User: The target is a bacterial acyl-coenzyme A thioesterase PaaI-like protein: MSAVKNLWNSLNSKPGGKWLFTRVISMKAPYFSSIKARFEKLEVGATEITLWDKRSMHNHIGTVHAIAMCNAAELAAGISTDYAVPSDVRWIPKGMTVKYLKPAKGLLKVVGTLPPIESGVAADVPVSVAITDKAGDTVFTAEIIMYCSPKKAKAA

The starting nanobody is: EVQLVESGGRLVRTGGSLRLSCAASGFTESIDLMGWFRQAPGKEREVVAAIFPRDGVAWHADFVKGRFTISRDNAKNTVYLQMNSLKPEDTAVYYCAAWAWEPEGGPLFLFSYWGQGTQVTVSS

Computed backbone of the complex, before any changes:
Amino acid sequence: MSAVKNLWNSLNSKPGGKWLFTRVISMKAPYFSSIKARFEKLEVGATEITLWDKRSMHNHIGTVHAIAMCNAAELAAGISTDYAVPSDVRWIPKGMTVKYLKPAKGLLKVVGTLPPIESGVAADVPVSVAITDKAGDTVFTAEIIMYCSPKKAKAA
Amino acid sequence: EVQLVESGGRLVRTGGSLRLSCAASGFTESIDLMGWFRQAPGKEREVVAAIFPRDGVAWHADFVKGRFTISRDNAKNTVYLQMNSLKPEDTAVYYCAAWAWEPEGGPLFLFSYWGQGTQVTVSS
């Protein structure tokens, strides 16, 4: 069981536990701390993140910057992949394709989904991310390709 | 890699106090979170308290409400669990755990480390 999975499962039902989990993720990856986010749901193949609209994430017209949403999408993709992978699989983001569909304002919901990940083979795994506003409109989509491969064997 | 060694578990009477210690060694600068978990016979392991060693921000489960306090001594790479007003329900094996980021694998490669546990028994 991955350490991400272990931590989430231990904390997510406790008051303040989702905040604690998100803080651990953010402290090691400082670029992800440039967005204000909280993991709400993390399951095999699915994740949900609340993304707050704050001024430091704005573009020049006062909406959430496209790059801030890319940051949130990569966060969703990386954590959902790490949650889902078998213990003998490593992963790395290989590429991201995005669409900017509508100006993003207010509280946002980030949803990531991915197919099952196999042990023992190297494969590209597509992670789909959609970001919606409070009205339910999709403002952003991304597909992140995760390169999943077997972990190297330890020397005897 | 990180190694964790717990100490301090023993028999105490209801209402008593006890302090547990967890010493960390190895790549301790990589540790983001340390915490205490417990497992009573026939029950699932549950989180008790956690602390970020870097800045001392702490979290405590509701069921230990003002009775237990997690703390740290960074000079010794040690975290403590001060347990006051102990109840028979607190009887369990107490485990120290740490979450640390490692440079191997992907950009979010997190590892967990666990001690072997220390028995706390609270008698009526």

Where do they meet?

Reply: Mainly along target helices between Ala3 and Lys28 and the loop at Lys14 and Pro15, with the binder's CDR3 also reaching the strand at target Trp91. Numbering is sequential along each chain, not an antibody scheme. All structures and binding changes here are computed, not measured.

User: With that nanobody as the baseline, what do Asp32→Tyr in CDR1 and Trp59→Asn in CDR2 do?

Reply: They cause a large predicted loss. In the baseline, Asp32 touches target Met27, while Trp59 lies against target Lys14 and Leu20 and hydrogen-bonds to the Pro15 backbone. The variant cannot be placed reliably, so its contacts are unknown. Removing the broad indole ring may be responsible, but so may the bulky tyrosine.

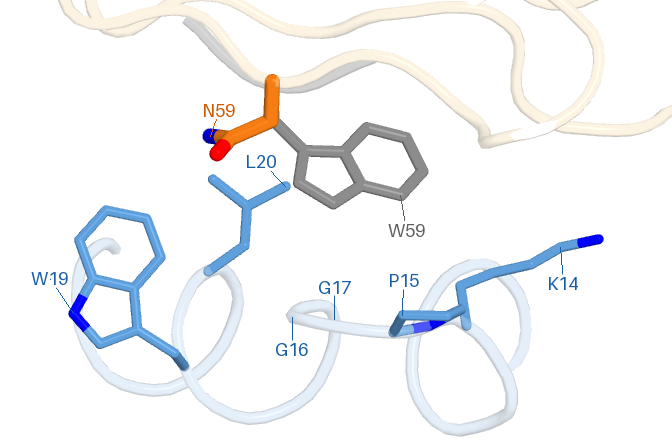
Trp59→Asn is overlaid on the baseline pose near target Lys14, Pro15 and Leu20, with the old side chain gray, the new one orange and target residues blue. These views use one predicted model apiece and draw its polar contacts as dashes; the discussion ignores those that don't recur across predictions.

User: What about Arg54→Phe in CDR2 with Leu110→Met in CDR3?

Reply: Predicted affinity is about the same, so the baseline stays. Phe54 rests on target Met27 as the arginine does. Met110 keeps leucine's contacts with target Ala3 and Val4, though not Val24, suggesting that a flexible hydrophobic chain can serve here.

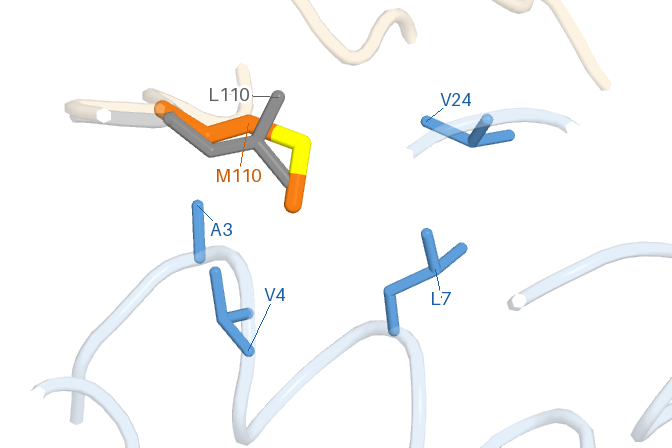
Leu110→Met is shown with target Ala3, Val4, Leu7 and Val24.

User: And Leu108→Gln with Ser112→Leu, both in CDR3?

Reply: This variant comes out ahead in the prediction and becomes the baseline. Gln108 gives up leucine's contacts with target Gly78 and Ile79, but stays against Trp91 and hydrogen-bonds to its backbone. Ser112 only grazes target Ala3, whereas the larger leucine covers Ala3 and Asn6. Either mutation could supply the gain. Elsewhere, binder Trp59 picks up target Leu11, and binder Trp101 loses a hydrogen bond to the target's Val24 backbone.

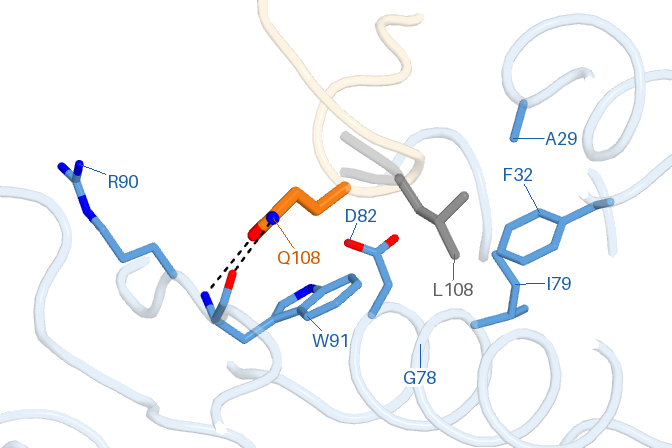
Leu108→Gln is shown with target Gly78, Ile79 and Trp91.

User: How do Ala50→Ser in CDR2 and Leu110→Asp fare?

Reply: Predicted affinity is far lower, and no dependable pose emerges. In the baseline, Ala50 just brushes target Leu20, and Leu110 sits against target Ala3 and Val4. A carboxylate probably suits those nonpolar neighbors poorly, although the serine's share is unknown.

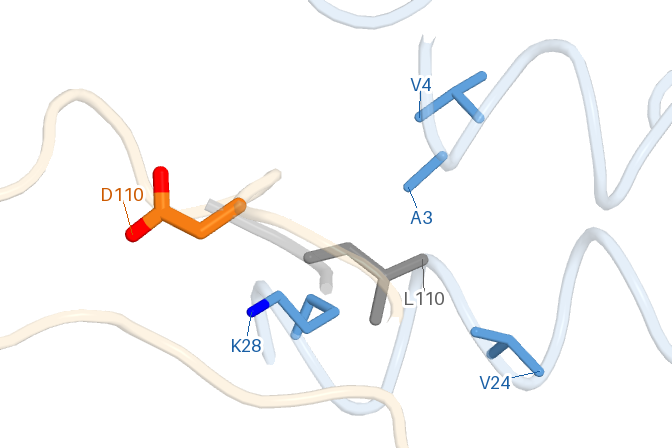
Leu110→Asp is shown with target Ala3, Val4, Val24 and Lys28.

User: What happens with Phe52→Tyr and Trp59→Thr in CDR2?

Reply: The variant is a much poorer predicted binder, and it docks differently. Phe52 spans target Trp19, Leu20, Arg23, Val24 and Met27, but Tyr52 retains only Met27. Thr59 touches target Trp19 and hydrogen-bonds to Arg23, in place of tryptophan's contacts with Leu11, Lys14, Pro15 and Leu20. The added hydroxyl, the missing indole or both may disrupt the fit to this largely nonpolar surface.

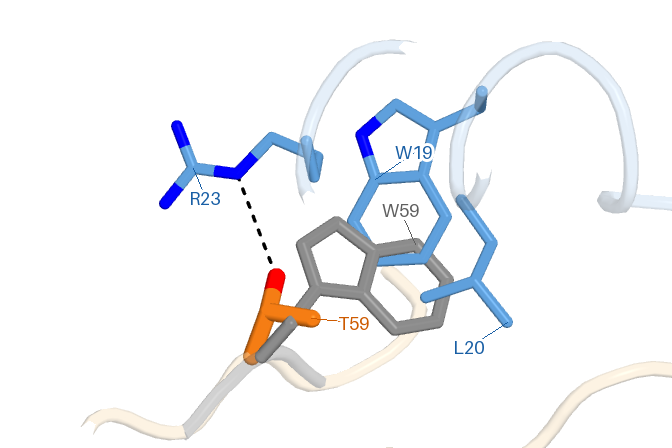
Trp59→Thr is shown near target Trp19, Leu20 and Arg23, with the baseline overlaid on the variant's pose.

User: What about Asp32→Val with Phe109→Val in CDR3?

Reply: They give a predicted gain, and both enter the baseline. Val32 touches target Met27 as the aspartate does, and a nonpolar side chain plausibly suits methionine better. Position 109 has no consistent target contact before or after, but an indirect effect on the loop remains possible. Binder Trp101 also regains its hydrogen bond to target Val24.

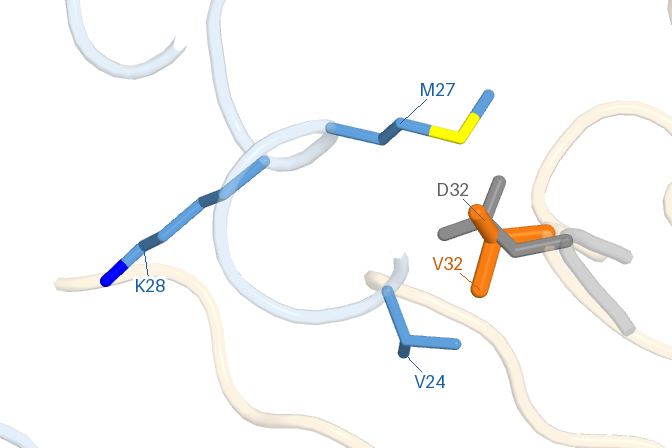
Asp32→Val is shown with target Val24, Met27 and Lys28.

User: And Phe52→Val with Trp59→Gly?

Reply: That pair comes out far behind in the prediction. Val52 keeps target Met27 but loses Leu20, Arg23 and Val24, and Gly59, lacking a side chain, makes no lasting contact. Binder Leu33 now reaches target Leu20, which appears to be little compensation for two aromatic rings.

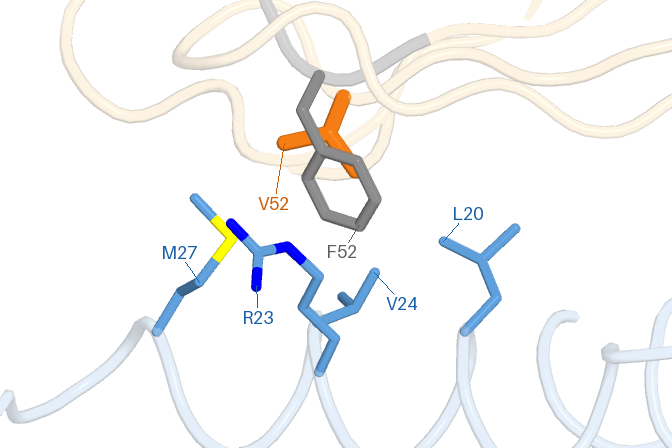
Phe52→Val is shown with target Leu20, Arg23, Val24 and Met27.

User: How does Phe52→Leu do alongside Gln108→His?

Reply: Predicted affinity is lower. Leu52 holds on to target Leu20, Arg23 and Met27 but misses Val24. Gln108 rests on target Lys28 in this baseline, while His108 only skims Asp82. Binder Leu33 and Pro107 gain contacts, but Val47 loses target Leu11 and Trp101 loses its hydrogen bond. Leucine may be an incomplete substitute for the flat ring, though histidine could also contribute.

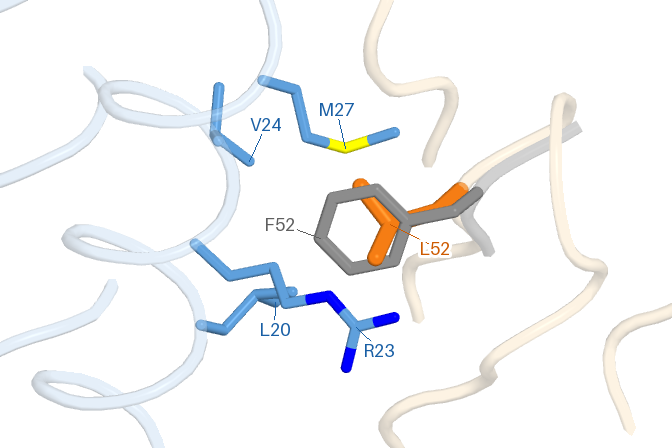
Phe52→Leu is shown with target Leu20, Arg23, Val24 and Met27.

User: What do Trp99→Glu and Trp101→Lys do in CDR3?

Reply: They bring a large predicted loss, with no trustworthy pose. In the baseline, Trp99 lies on target Ala3 and Leu7 and hydrogen-bonds to the Ala3 backbone. Trp101 lies on target Ile25 and Lys28 and bonds to the Val24 backbone. Tryptophan combines a wide nonpolar face with a hydrogen-bond donor, which these charged chains probably cannot imitate.

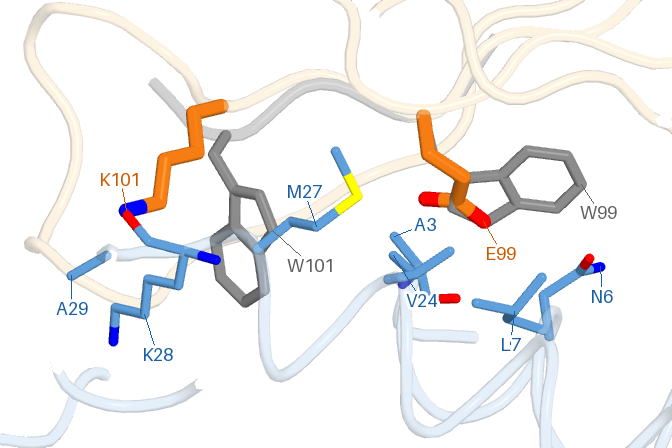
Trp99→Glu and Trp101→Lys are overlaid on the baseline pose near target Ala3, Leu7, Val24 and Lys28.

User: And the uncharged pair Trp99→Thr and Trp101→Met?

Reply: This is also a much poorer predicted binder that cannot be placed with confidence. Charge alone therefore seems not to be the problem. More likely, at least one indole is needed for its packing and backbone hydrogen bond.

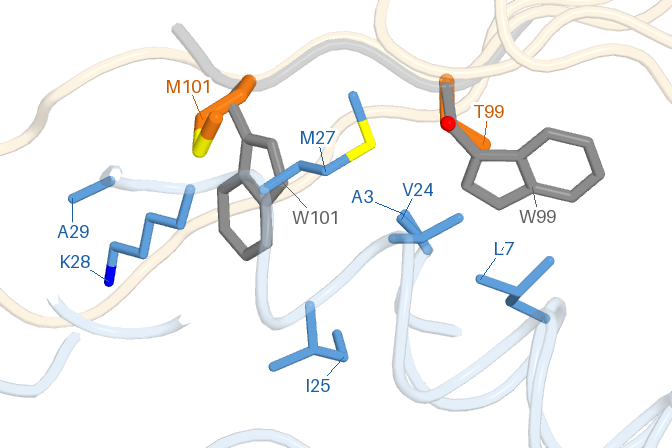
Trp99→Thr and Trp101→Met are overlaid on the baseline pose near target Ala3, Leu7, Val24 and Ile25.

User: What about Phe52→Leu with Trp101→Glu?

Reply: Predicted affinity is far lower. Leu52 again misses target Val24. Glu101 keeps target Lys28 but loses Ile25 and the backbone bond, and binder Leu110 slips off target Ala3. The drop exceeds that of the other Leu52 variant, which points toward Glu101, although neither variant tests it alone.

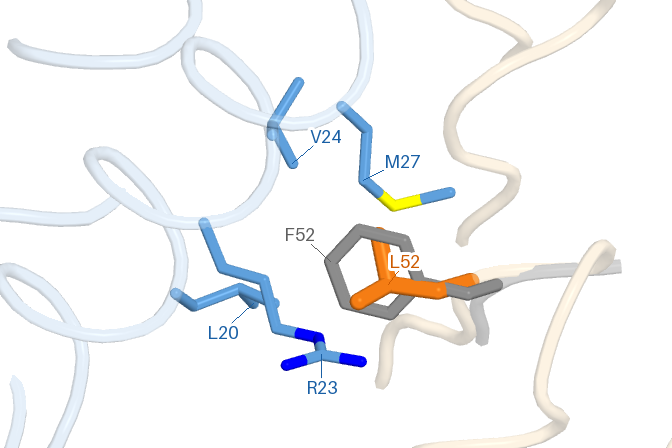
Phe52→Leu appears beside target Leu20, Arg23, Val24 and Met27.

User: How do Asp55→Ile in CDR2 and Trp101→Asn fare?

Reply: They come out behind in the prediction. Ile55 trades a salt bridge with target Arg23 for contact with Met27. Asn101 scarcely reaches target Lys28 and loses tryptophan's other contacts. Binder Leu110 gains target Lys28, while binder Val32 leaves Met27. The contacts do not settle why this loss is milder than in the other variants lacking Trp101.

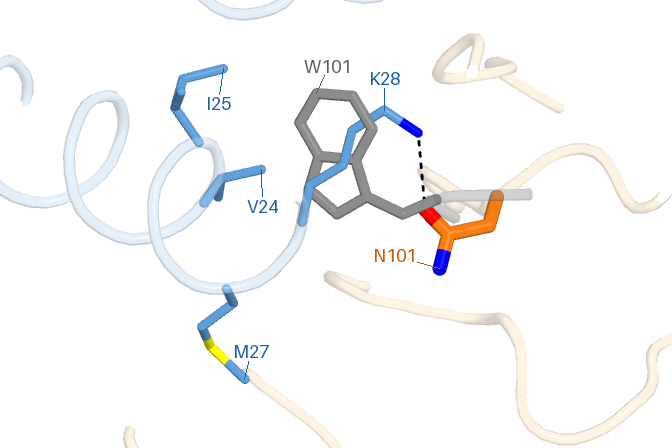
Trp101→Asn is shown with target Val24, Ile25, Met27 and Lys28.

User: What happens with Pro107→Ile and Val109→Arg in CDR3?

Reply: The variant is a better predicted binder and becomes the baseline. Neither Pro107 nor Val109 touches the target consistently in the preceding baseline. Ile107 now lies against target Trp91 and Ile92, and Arg109 hydrogen-bonds to the Trp91 backbone. A branched hydrophobic group and a long donor seem to engage this strand together, so neither gets sole credit.

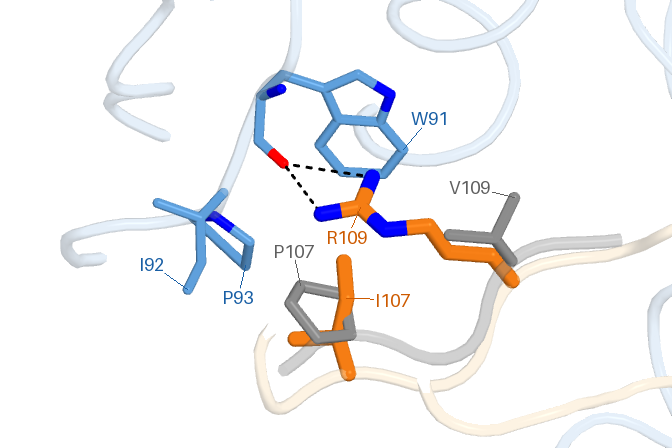
Pro107→Ile and Val109→Arg are shown with target Trp91, Ile92 and Pro93.

User: And Arg54→Val with Leu110→Ile?

Reply: The result is a large predicted loss. Val54 settles against target Met27, which the arginine only brushes here. Ile110 keeps target Ala3 but loses Val4 and Val24. Since the Met110 variant loses Val24 without a predicted penalty, the trouble may be the missing Val4 contact or isoleucine's branching near the backbone. An effect of Val54 cannot be excluded.

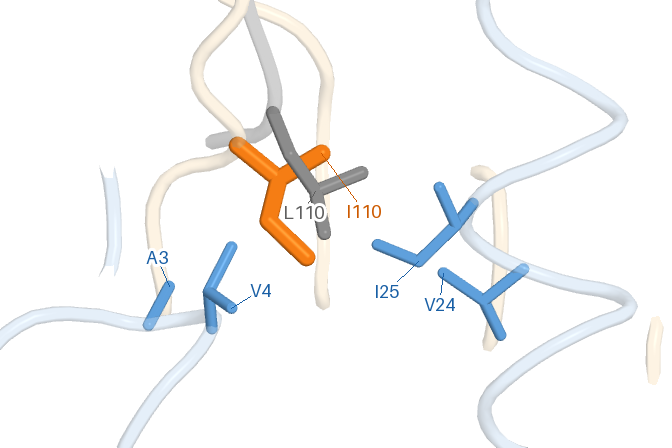
Leu110→Ile is shown with target Ala3, Val4, Val24 and Ile25.

User: What about Val57→Ile in CDR2 with Arg109→Lys?

Reply: They come out roughly level in the prediction and are not carried forward. Position 57 moves from target Arg23 to Trp19, and Lys109 leans on target Trp91 without arginine's backbone bond. That bond may be replaceable, or the two mutations may offset each other.

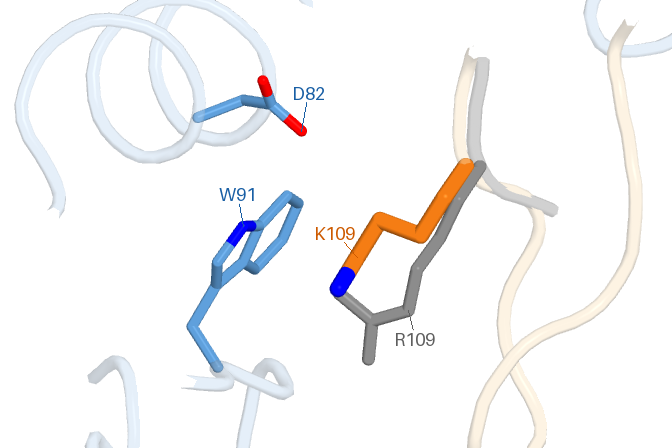
Arg109→Lys is shown with target Asp82 and Trp91.

User: How does Val32→Ile do with Trp59→Asn?

Reply: Predicted affinity is much lower, and the pose shifts. Neither new residue holds a steady contact, so position 32 loses target Met27 and position 59 loses Leu11, Lys14, Pro15 and Leu20. Binder Trp99 also leaves target Ala3, and binder Ile107 leaves Trp91. Every variant replacing Trp59 falls far behind, suggesting that it anchors the pose, though each carries a second mutation.

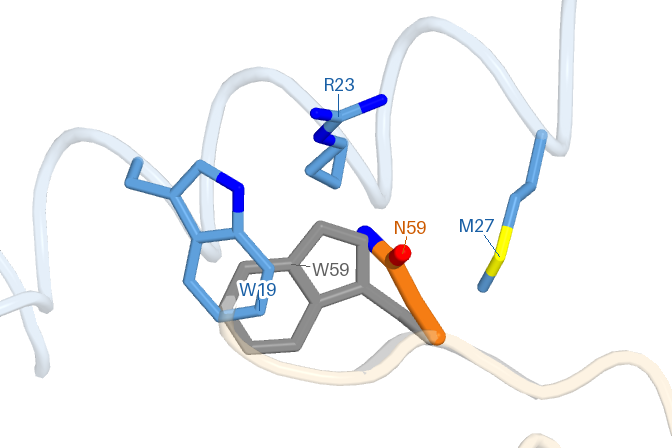
Trp59→Asn is shown near target Trp19, Arg23 and Met27, with the baseline overlaid on the variant's pose.

User: And Pro103→Phe with Ile107→Leu in CDR3?

Reply: This is a poorer predicted binder. Position 103 has no stable target contact either way. Leu107 keeps target Ile92 but exchanges Trp91 for Pro93. Binder Gln108 gains a hydrogen bond to the target's Lys28 backbone, and binder Arg109 adds packing against Trp91, so the contacts do not readily explain the loss. Removing proline might loosen the loop.

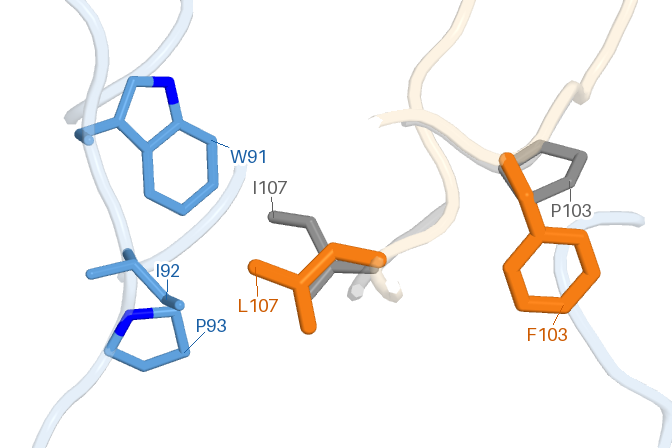
Ile107→Leu and Pro103→Phe are shown with target Trp91, Ile92 and Pro93.

User: Which design is best overall?

Reply: The baseline carrying Asp32→Val, Pro107→Ile, Leu108→Gln, Phe109→Arg (by way of valine) and Ser112→Leu. It comes out far ahead of the start in the prediction, with a confidently modelled interface.

Its sequence is: EVQLVESGGRLVRTGGSLRLSCAASGFTESIVLMGWFRQAPGKEREVVAAIFPRDGVAWHADFVKGRFTISRDNAKNTVYLQMNSLKPEDTAVYYCAAWAWEPEGGIQRLFLYWGQGTQVTVSS

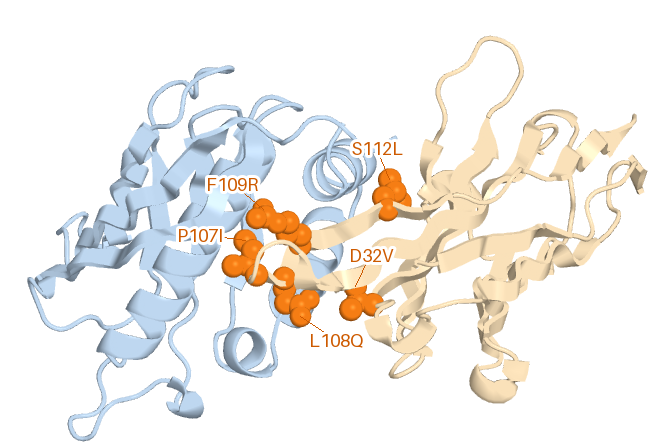
The whole complex shows the target in pale blue and the binder in pale orange, with side chains that differ from the start as orange spheres.

User: What does this target want from a binder?

Reply: The predictions favor large aromatics along its helices. Binder Phe52 spreads over the target helix from Trp19 to Met27. Binder Trp59, Trp99 and Trp101 each combine packing with a backbone hydrogen bond, to target Pro15, Ala3 and Val24 respectively. Position 110 appears to need leucine or methionine against target Ala3 and Val4.

Around that core, they favor valine at 32 beside target Met27, leucine at 112 on Ala3 and Asn6, and glutamine at 108 by Lys28, with binder Asp55 keeping its salt bridge to Arg23. At the target's Trp91 strand, they favor isoleucine at 107 and arginine or lysine at 109.

They disfavor smaller or more polar replacements for the four aromatics, and aspartate or isoleucine at 110. Because the mutations come in pairs, each single-position preference remains an inference.